User: What is the target, and where does the binder sit on it?

Advisor: It is a DUF952 domain-containing protein from an Actinomycetota bacterium, possibly just one domain of that protein. The site spans short helices and loops, mixing acidic, aromatic and proline side chains. All structures and binding changes here are a model's predictions, not observations.

User: The target sequence is: MVEHGSDTILHCFTPEEWAQAEATGVISPPSLEAEGFVHCSTDAQIDGVLERFYADVDEVVVGEVDLHRLTYLAPDSEVRWEAPAHPDGSPNTTAEADQRFPHVYGPIPLAAVTTTRVR

The starting design, a 91-residue minibinder, is: MSPAEEVIALIERLVRESPPGDYLSIYRAVREALKRFSYEEGEEVFEAARRLARRLKRELKRGEIESEEERQLAERLYTMLLYLIQIYRQP

Predicted complex (target, then binder):
């Protein structure tokens, strides 16, 4: 079943994370080491993510990651469409439990990002 | 002491004791500590972390922290709190 027909997924950057990606050429946020993957979202999911997790961050950068470029540039950074799982093992109890979110299991070359917007 | 107070105190202590930029070890310690708590108690920690982050952001922007050492600790604590808020339960 194809849940998403778009060839693009979105990543939210704090200003610090964005600066680090610009300096290194790679999206490698703390979640990659902490959880093994980079959190991403679809267009339909992004507003909820911004509201719940980025409300206290000024000038969030939202980057559009082109999945074709990602495959070319970093074939080992696999995209998995996964249901939310909490690190503490608790069950999903929100509307998000019926959704799958794109998780990228590896660093994302900044060259795979085609568009950014400040939110 | 509530779960939120316990975990926030842990975060404050670890940020003070750790080298700058050592967020992974702190994240792992906090994740381990949260295993003893219910989902709802974890949400209380999340809310407390947001309140503290807002206060620190305000104090940092207004120059209300006179000591350079204390300002640097506040910046590291603020950054750590944001990581927890953004990573721990993001789908």
């Amino acid at each position: 079943m194809v849940e998403h027909g778009s060839d693009t997924i979105l990543h939210c950057f704090t200003p610090e994370e964005w600066a680090q990606a610009e300096a290194t050429g790679v999206i490698s946020p703390p979640s990659l080491e902490a959880e093994g993957f980079v959190h991403c979202s679809t267009d339909a999911q992004i507003d909820g993510v911004l509201e719940r997790f980025y409300a206290d961050v000024d000038e969030v950068v939202v980057g559009e990651v082109d999945l074709h470029r990602l495959t070319y540039l970093a074939p080992d950074s696999e995209v998995r469409w996964e249901a939310p799982a909490h690190p503490d093992g608790s069950p999903n109890t929100t509307a998000e439990a019926d959704q799958r979110f794109p998780h990228v299991y590896g660093p994302i070359p900044l060259a795979a990002v085609t568009t950014t917007r400040v939110r | 002491m509530s779960p939120a107070e316990e975990v926030i105190a842990l975060i404050e202590r670890l940020v003070r004791e750790s080298p700058p930029g050592d967020y992974l070890s702190i994240y792992r310690a906090v994740r381990e500590a949260l295993k003893r708590f219910s989902y709802e108690e974890g949400e209380e920690v999340f809310e407390a972390a947001r309140r503290l982050a807002r206060r620190l952001k305000r104090e940092l922007k207004r120059g209300e922290i006179e000591s350079e050492e204390e300002r640097q600790l506040a910046e590291r604590l603020y950054t750590m709190l944001l990581y927890l808020i953004q990573i721990y339960r993001q789908p």

What happens with the binder substitutions F46H and R50D?

Advisor: Both lie in helix 3, where F46 has no steady target contact and R50 hydrogen-bonds to the backbone of target R52. The model makes this variant far less likely to bind than the start and cannot place it reliably. Aspartate cannot donate that hydrogen bond, which may contribute.

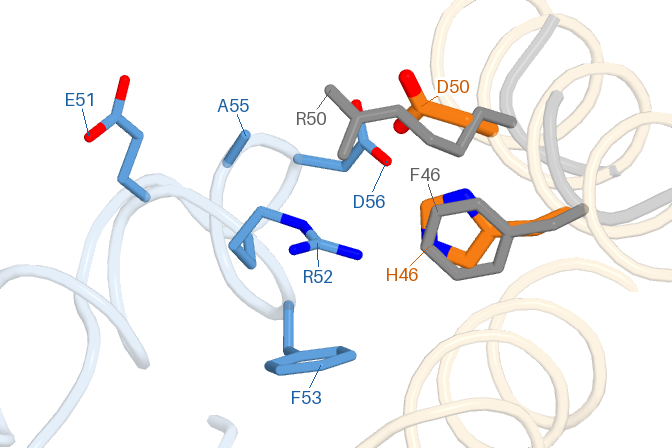
R50D and F46H near target E51, R52, F53 and D56, with old side chains gray, new ones orange and target residues blue. Each close-up shows one of several predicted models, with close polar atoms joined by dashes; some don't hold up in repeat predictions, and the text doesn't count them.

User: What about R54K with R89E?

Advisor: R54, in helix 3, forms a salt bridge with target D56, while R89, in helix 4, rests against target H86. Binding becomes much less likely, by the model. E89 pairs with target R52 and meets target F53, but K54 hardly reaches D56. The new charge pair may not repay the lost one.

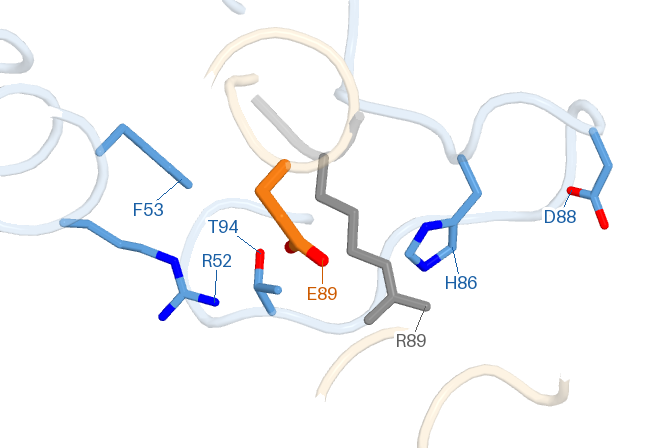
R89E with target R52, F53 and H86.

User: And Q90G alone?

Advisor: Q90, in the binder's terminal loop, lies against target H39 and F53. This variant is predicted to be less likely to bind. Glycine makes a backbone hydrogen bond to H39, but the binder shifts, and its R54 and K57 lose their salt bridges to target D56 and D58. Those distant losses may explain the cost.

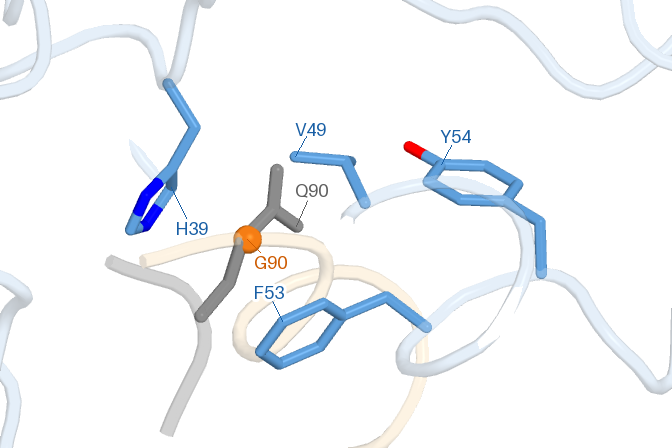
Q90G beside target H39 and F53.

User: How do L82W, Q86F and Y88R fare together?

Advisor: Along helix 4, L82 touches target V57, Q86 target F53 and Y54, and Y88 target P87. The model rates the variant far less likely to bind, with no dependable placement. The larger rings might crowd the interface, though no single substitution can be blamed.

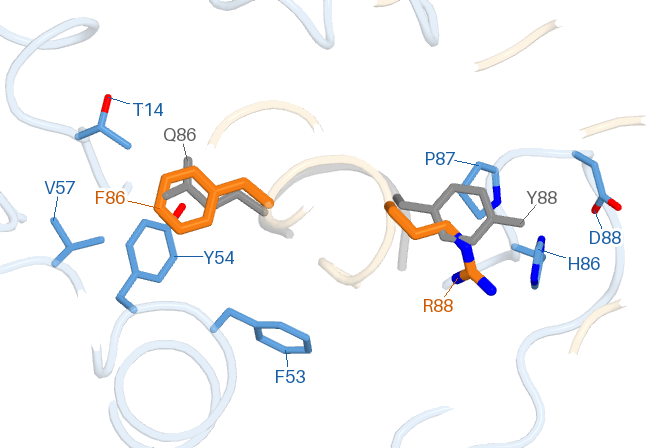
Q86F and Y88R with target F53, Y54 and P87.

User: What of R31W, Y83S and Q86D?

Advisor: R31, in helix 2, hydrogen-bonds to the backbone of target A34 and touches target P87. Y83, in helix 4, covers target P30, and Q86 meets target F53 and Y54. The predicted likelihood of binding falls sharply, and the binding position is uncertain. Serine offers little to cover a proline, and aspartate may suit aromatic neighbours poorly.

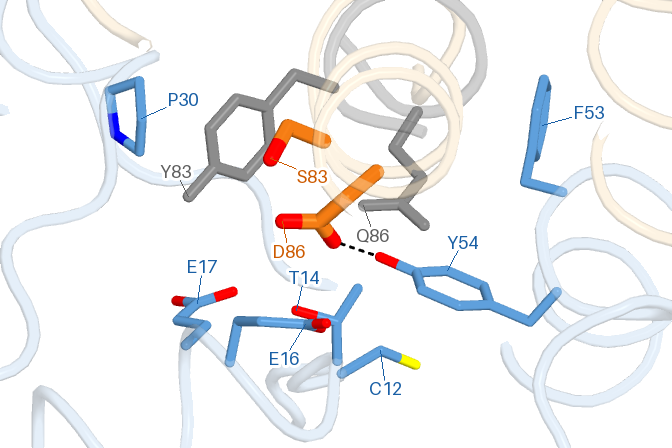
Q86D and Y83S near target P30, F53 and Y54.

User: And L24M, K57Q and Q90I?

Advisor: L24, in helix 2, contacts target E33 and A34. K57, in helix 3, bonds to target D58 and the D56 backbone, while Q90 touches target H39 and F53. By the model, this variant is much less likely to bind and has no convincing placement. Losing a positive charge beside the aspartates is one possible cause.

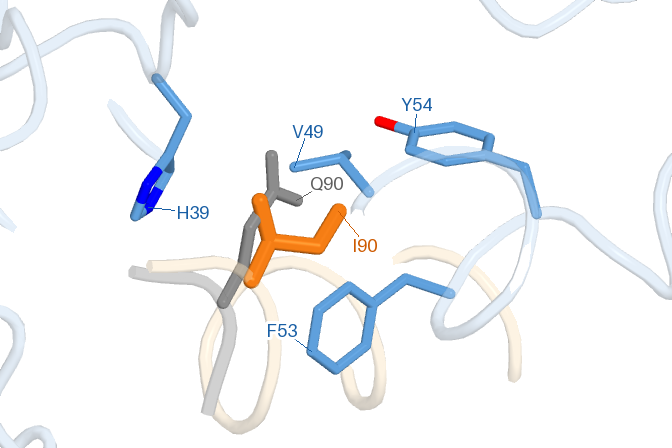
Q90I near target H39 and F53.

User: What does Q86I do alone?

Advisor: It replaces the helix 4 glutamine lying against target F53 and Y54. The variant is more likely to bind, by the model, and becomes the running best. Isoleucine keeps the Y54 contact, and a compact nonpolar side chain plausibly suits that spot. Phenylalanine and aspartate appear here only in combinations, so their own effects are unclear.

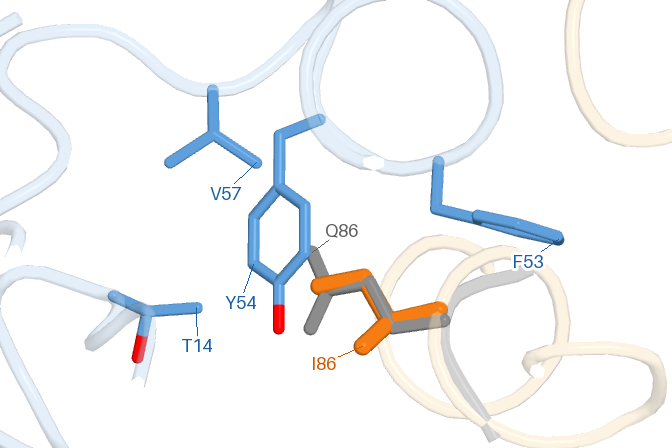
Q86I with target F53 and Y54.

User: With I86 in place, what about L24M, Y88I and Q90N?

Advisor: L24 touches target E33 and A34, and Q90 target H39 and F53. Y88 rests on target P87 and hydrogen-bonds to target D88. The model finds binding far less likely than for the running best. M24 and N90 keep their partners, but I88 has no lasting contact, and binder P91 loses its backbone bond to H39. Tyrosine's reach and hydroxyl may be missed.

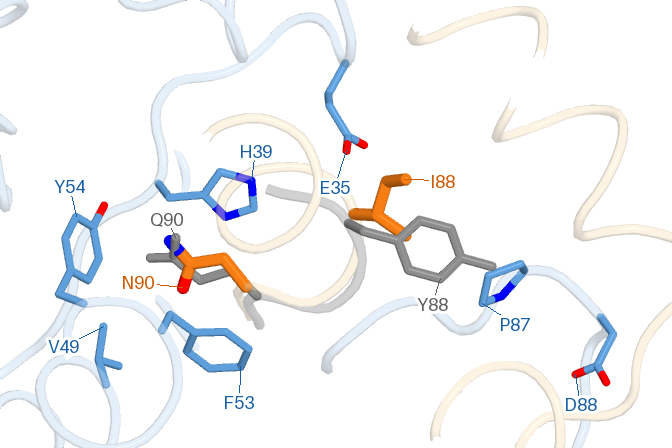
Q90N and Y88I with target H39, F53, P87 and D88.

User: How about K57R with Q90G?

Advisor: K57 bonds to target D58 and the D56 backbone, and Q90 lies against target H39 and F53. Together the substitutions make binding more likely, by the model, and both join the running best. R57 forms salt bridges with both aspartates and hydrogen-bonds to the backbone of target A55, while G90 only grazes the target. Binder Y27 and R31 also gain contacts with target E35. Arginine's broad charged group may help, especially as Q90G alone hurts the starting design, but K57R is not tested separately.

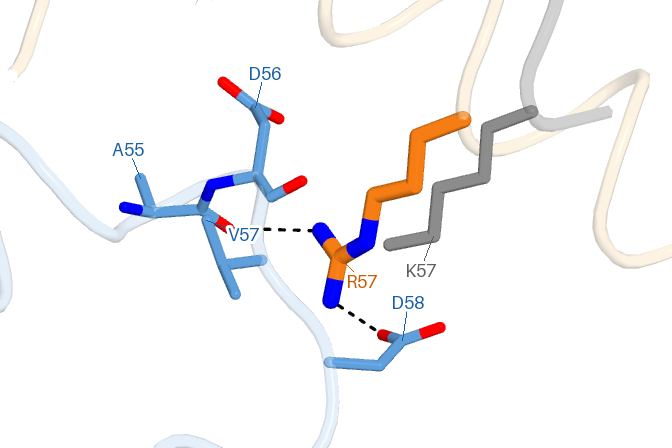
K57R with target A55, D56 and D58.

User: What happens with T79Q, Y88W and P91Y?

Advisor: T79, in helix 4, has no stable contact, and Y88 now touches target H86. Binder P91, in the terminal loop, nestles against target F53, P84, E96 and F101, its backbone bonded to target H103. This variant is far less likely to bind in the prediction. Yet Q79 reaches target E16, W88 keeps H86, and Y91 spreads onto target H39, C40, V49 and Y54. Binder Y27 loses target E35, so the added bulk may disturb helix 2's seating.

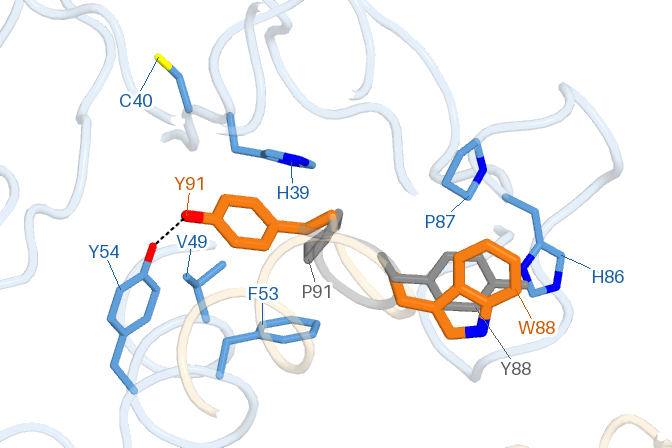
P91Y and Y88W with target H39, F53, Y54 and H86.

User: And Y27R by itself?

Advisor: Y27, in helix 2, lies against target A34 and E35 and hydrogen-bonds to the latter. The model makes binding much less likely and finds no trustworthy arrangement. Although arginine could pair with glutamate, this spot seems to need tyrosine's flat ring and hydroxyl.

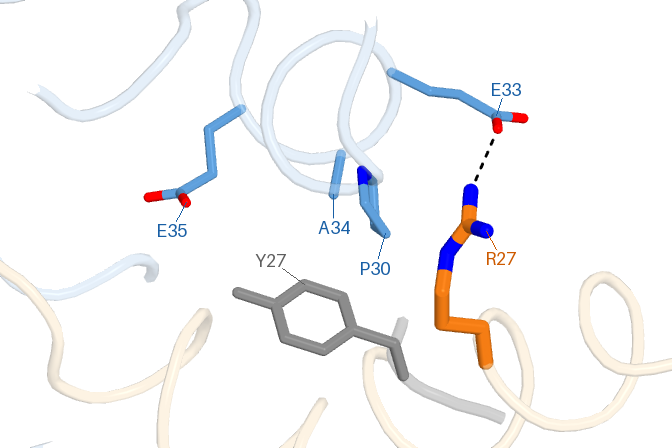
Y27R near target A34 and E35.

User: What about Y39V and T79Q?

Advisor: Y39, in helix 3, touches target T93, while T79 has no consistent partner. The chance of binding drops steeply, by the model. V39 meets target P91 and Q79 target E16, but the binder moves and its Y27 again loses target E35. Valine may be too short to hold the earlier position, though T79Q could also be responsible.

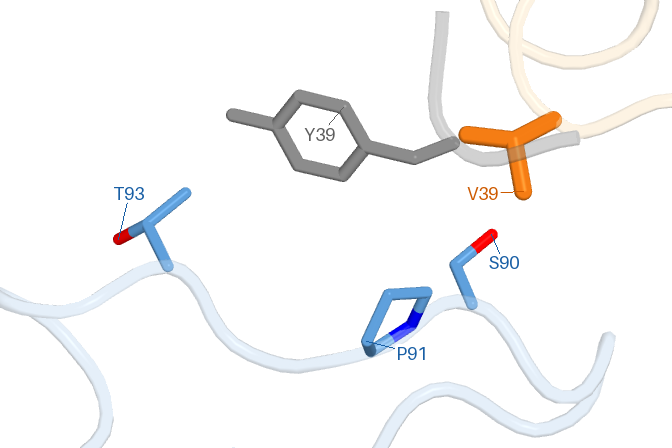
Y39V with target S90, P91 and T93.

User: How do L24Y, E43K and I87V compare?

Advisor: L24 contacts target E33 and A34, and E43, in helix 3, just brushes target T93. I87, in helix 4, sits against target P30, S31 and E35, its backbone bonded to target H39. The variant is predicted to be far less likely to bind than the running best. Y24 keeps its partners, K43 finds none, and V87 loses P30 and H39. The shorter valine may loosen this patch.

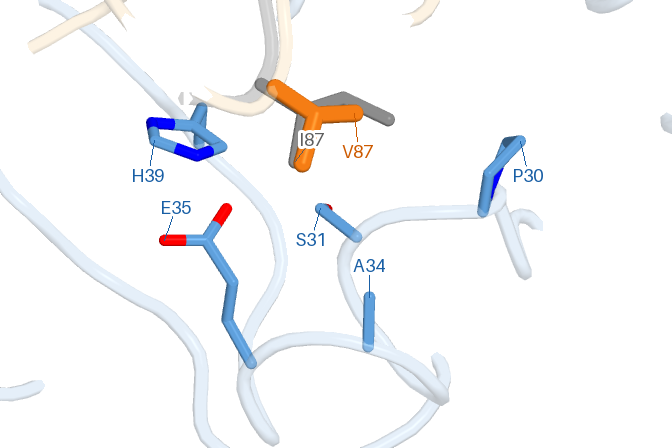
I87V with target P30, S31, E35 and H39.

User: And F46W?

Advisor: In the running best, binder F46 rests against target F53. Tryptophan leaves the design less likely to bind, by the model. It hydrogen-bonds to target D88 instead, the binder shifts, and its Y27 loses target E35. The larger ring probably fits poorly beside F53.

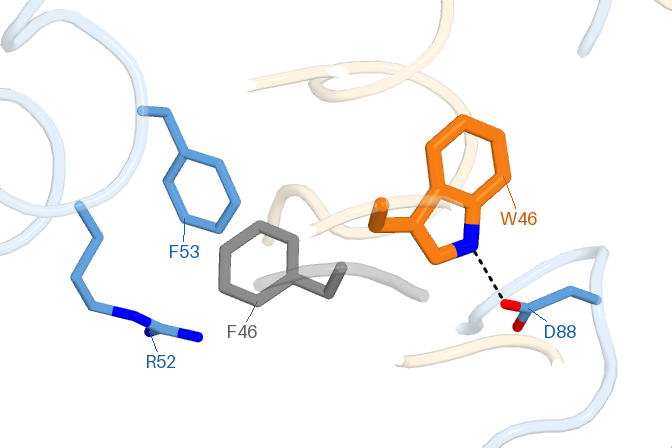
F46W with target F53 and D88.

User: What about R57K with I85M?

Advisor: R57 engages target A55, D56 and D58, while I85, in helix 4, touches target F53. The model judges this pair much less likely to bind. Lysine keeps only the D58 salt bridge, methionine scarcely meets F53, and binder F46 loses F53 too. This fits a preference for arginine at 57, without isolating it.

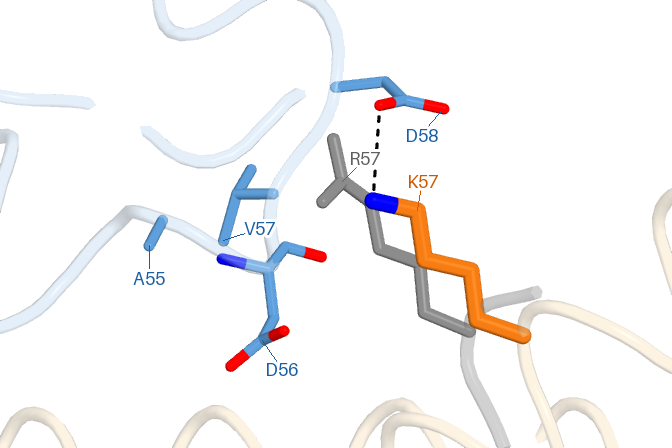
R57K with target A55, D56 and D58.

User: And Y78K, I85M and R89A?

Advisor: All are in helix 4. Y78 hydrogen-bonds to the backbone of target D56, I85 touches target F53, and R89 lies against target H86 with a backbone bond to target N92. The variant is more likely to bind, by the model, and becomes the running best. K78 keeps the D56 bond, M85 and A89 both meet F53, and the binder shifts, bringing its Y23 onto target E16. Lysine may suit the acidic loop, and alanine may allow a closer approach, but the credit cannot be divided.

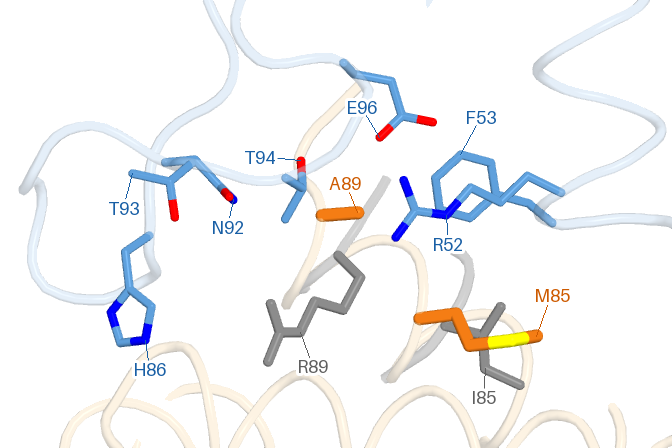
R89A and I85M with target F53, H86 and N92.

User: Which design is best overall?

Advisor: The one carrying K57R, Y78K, I85M, Q86I, R89A and Q90G. By the model, it is far more likely to bind than the start, and its interface is confidently predicted.

Its sequence is: MSPAEEVIALIERLVRESPPGDYLSIYRAVREALKRFSYEEGEEVFEAARRLARRLRRELKRGEIESEEERQLAERLKTMLLYLMIIYAGP

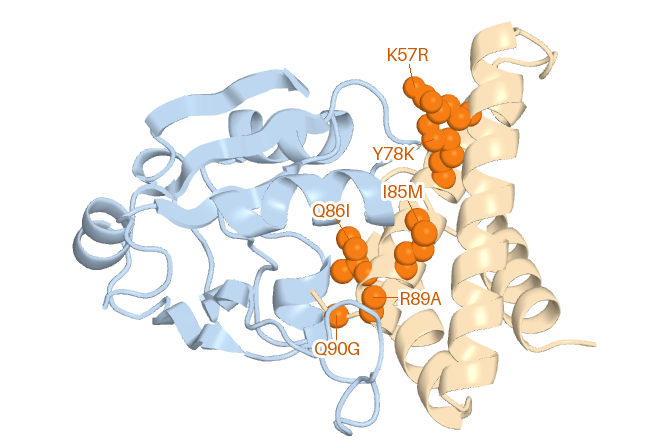
The whole final complex, with the target pale blue, the binder pale orange and side chains that differ from the start as orange spheres.

User: So what does this target want from a binder?

Advisor: The predictions favor nonpolar side chains around target F53, supplied by binder F46, L82, M85, A89 and P91. They also favor isoleucine over glutamine at binder position 86, which finally rests against target H39. Target D56 and D58 suit positive partners, with binder R54, R57 and K61 forming salt bridges and K78 bonding to the D56 backbone. Around target P30 to E35, the favored arrangement has binder Y27 supplying a ring and a hydrogen bond, flanked by L24 and Y83.

The clearest substitutions to avoid are Y27R and F46W, each unfavorable alone. With less certainty, since they come from combinations, the predictions discourage removing positive charge near the aspartates, shortening binder Y39 or I87, and putting large rings at 82, 86 or 91. Glycine at 90 is favored only alongside other substitutions, and a new local contact often fails to help when others are lost across the interface.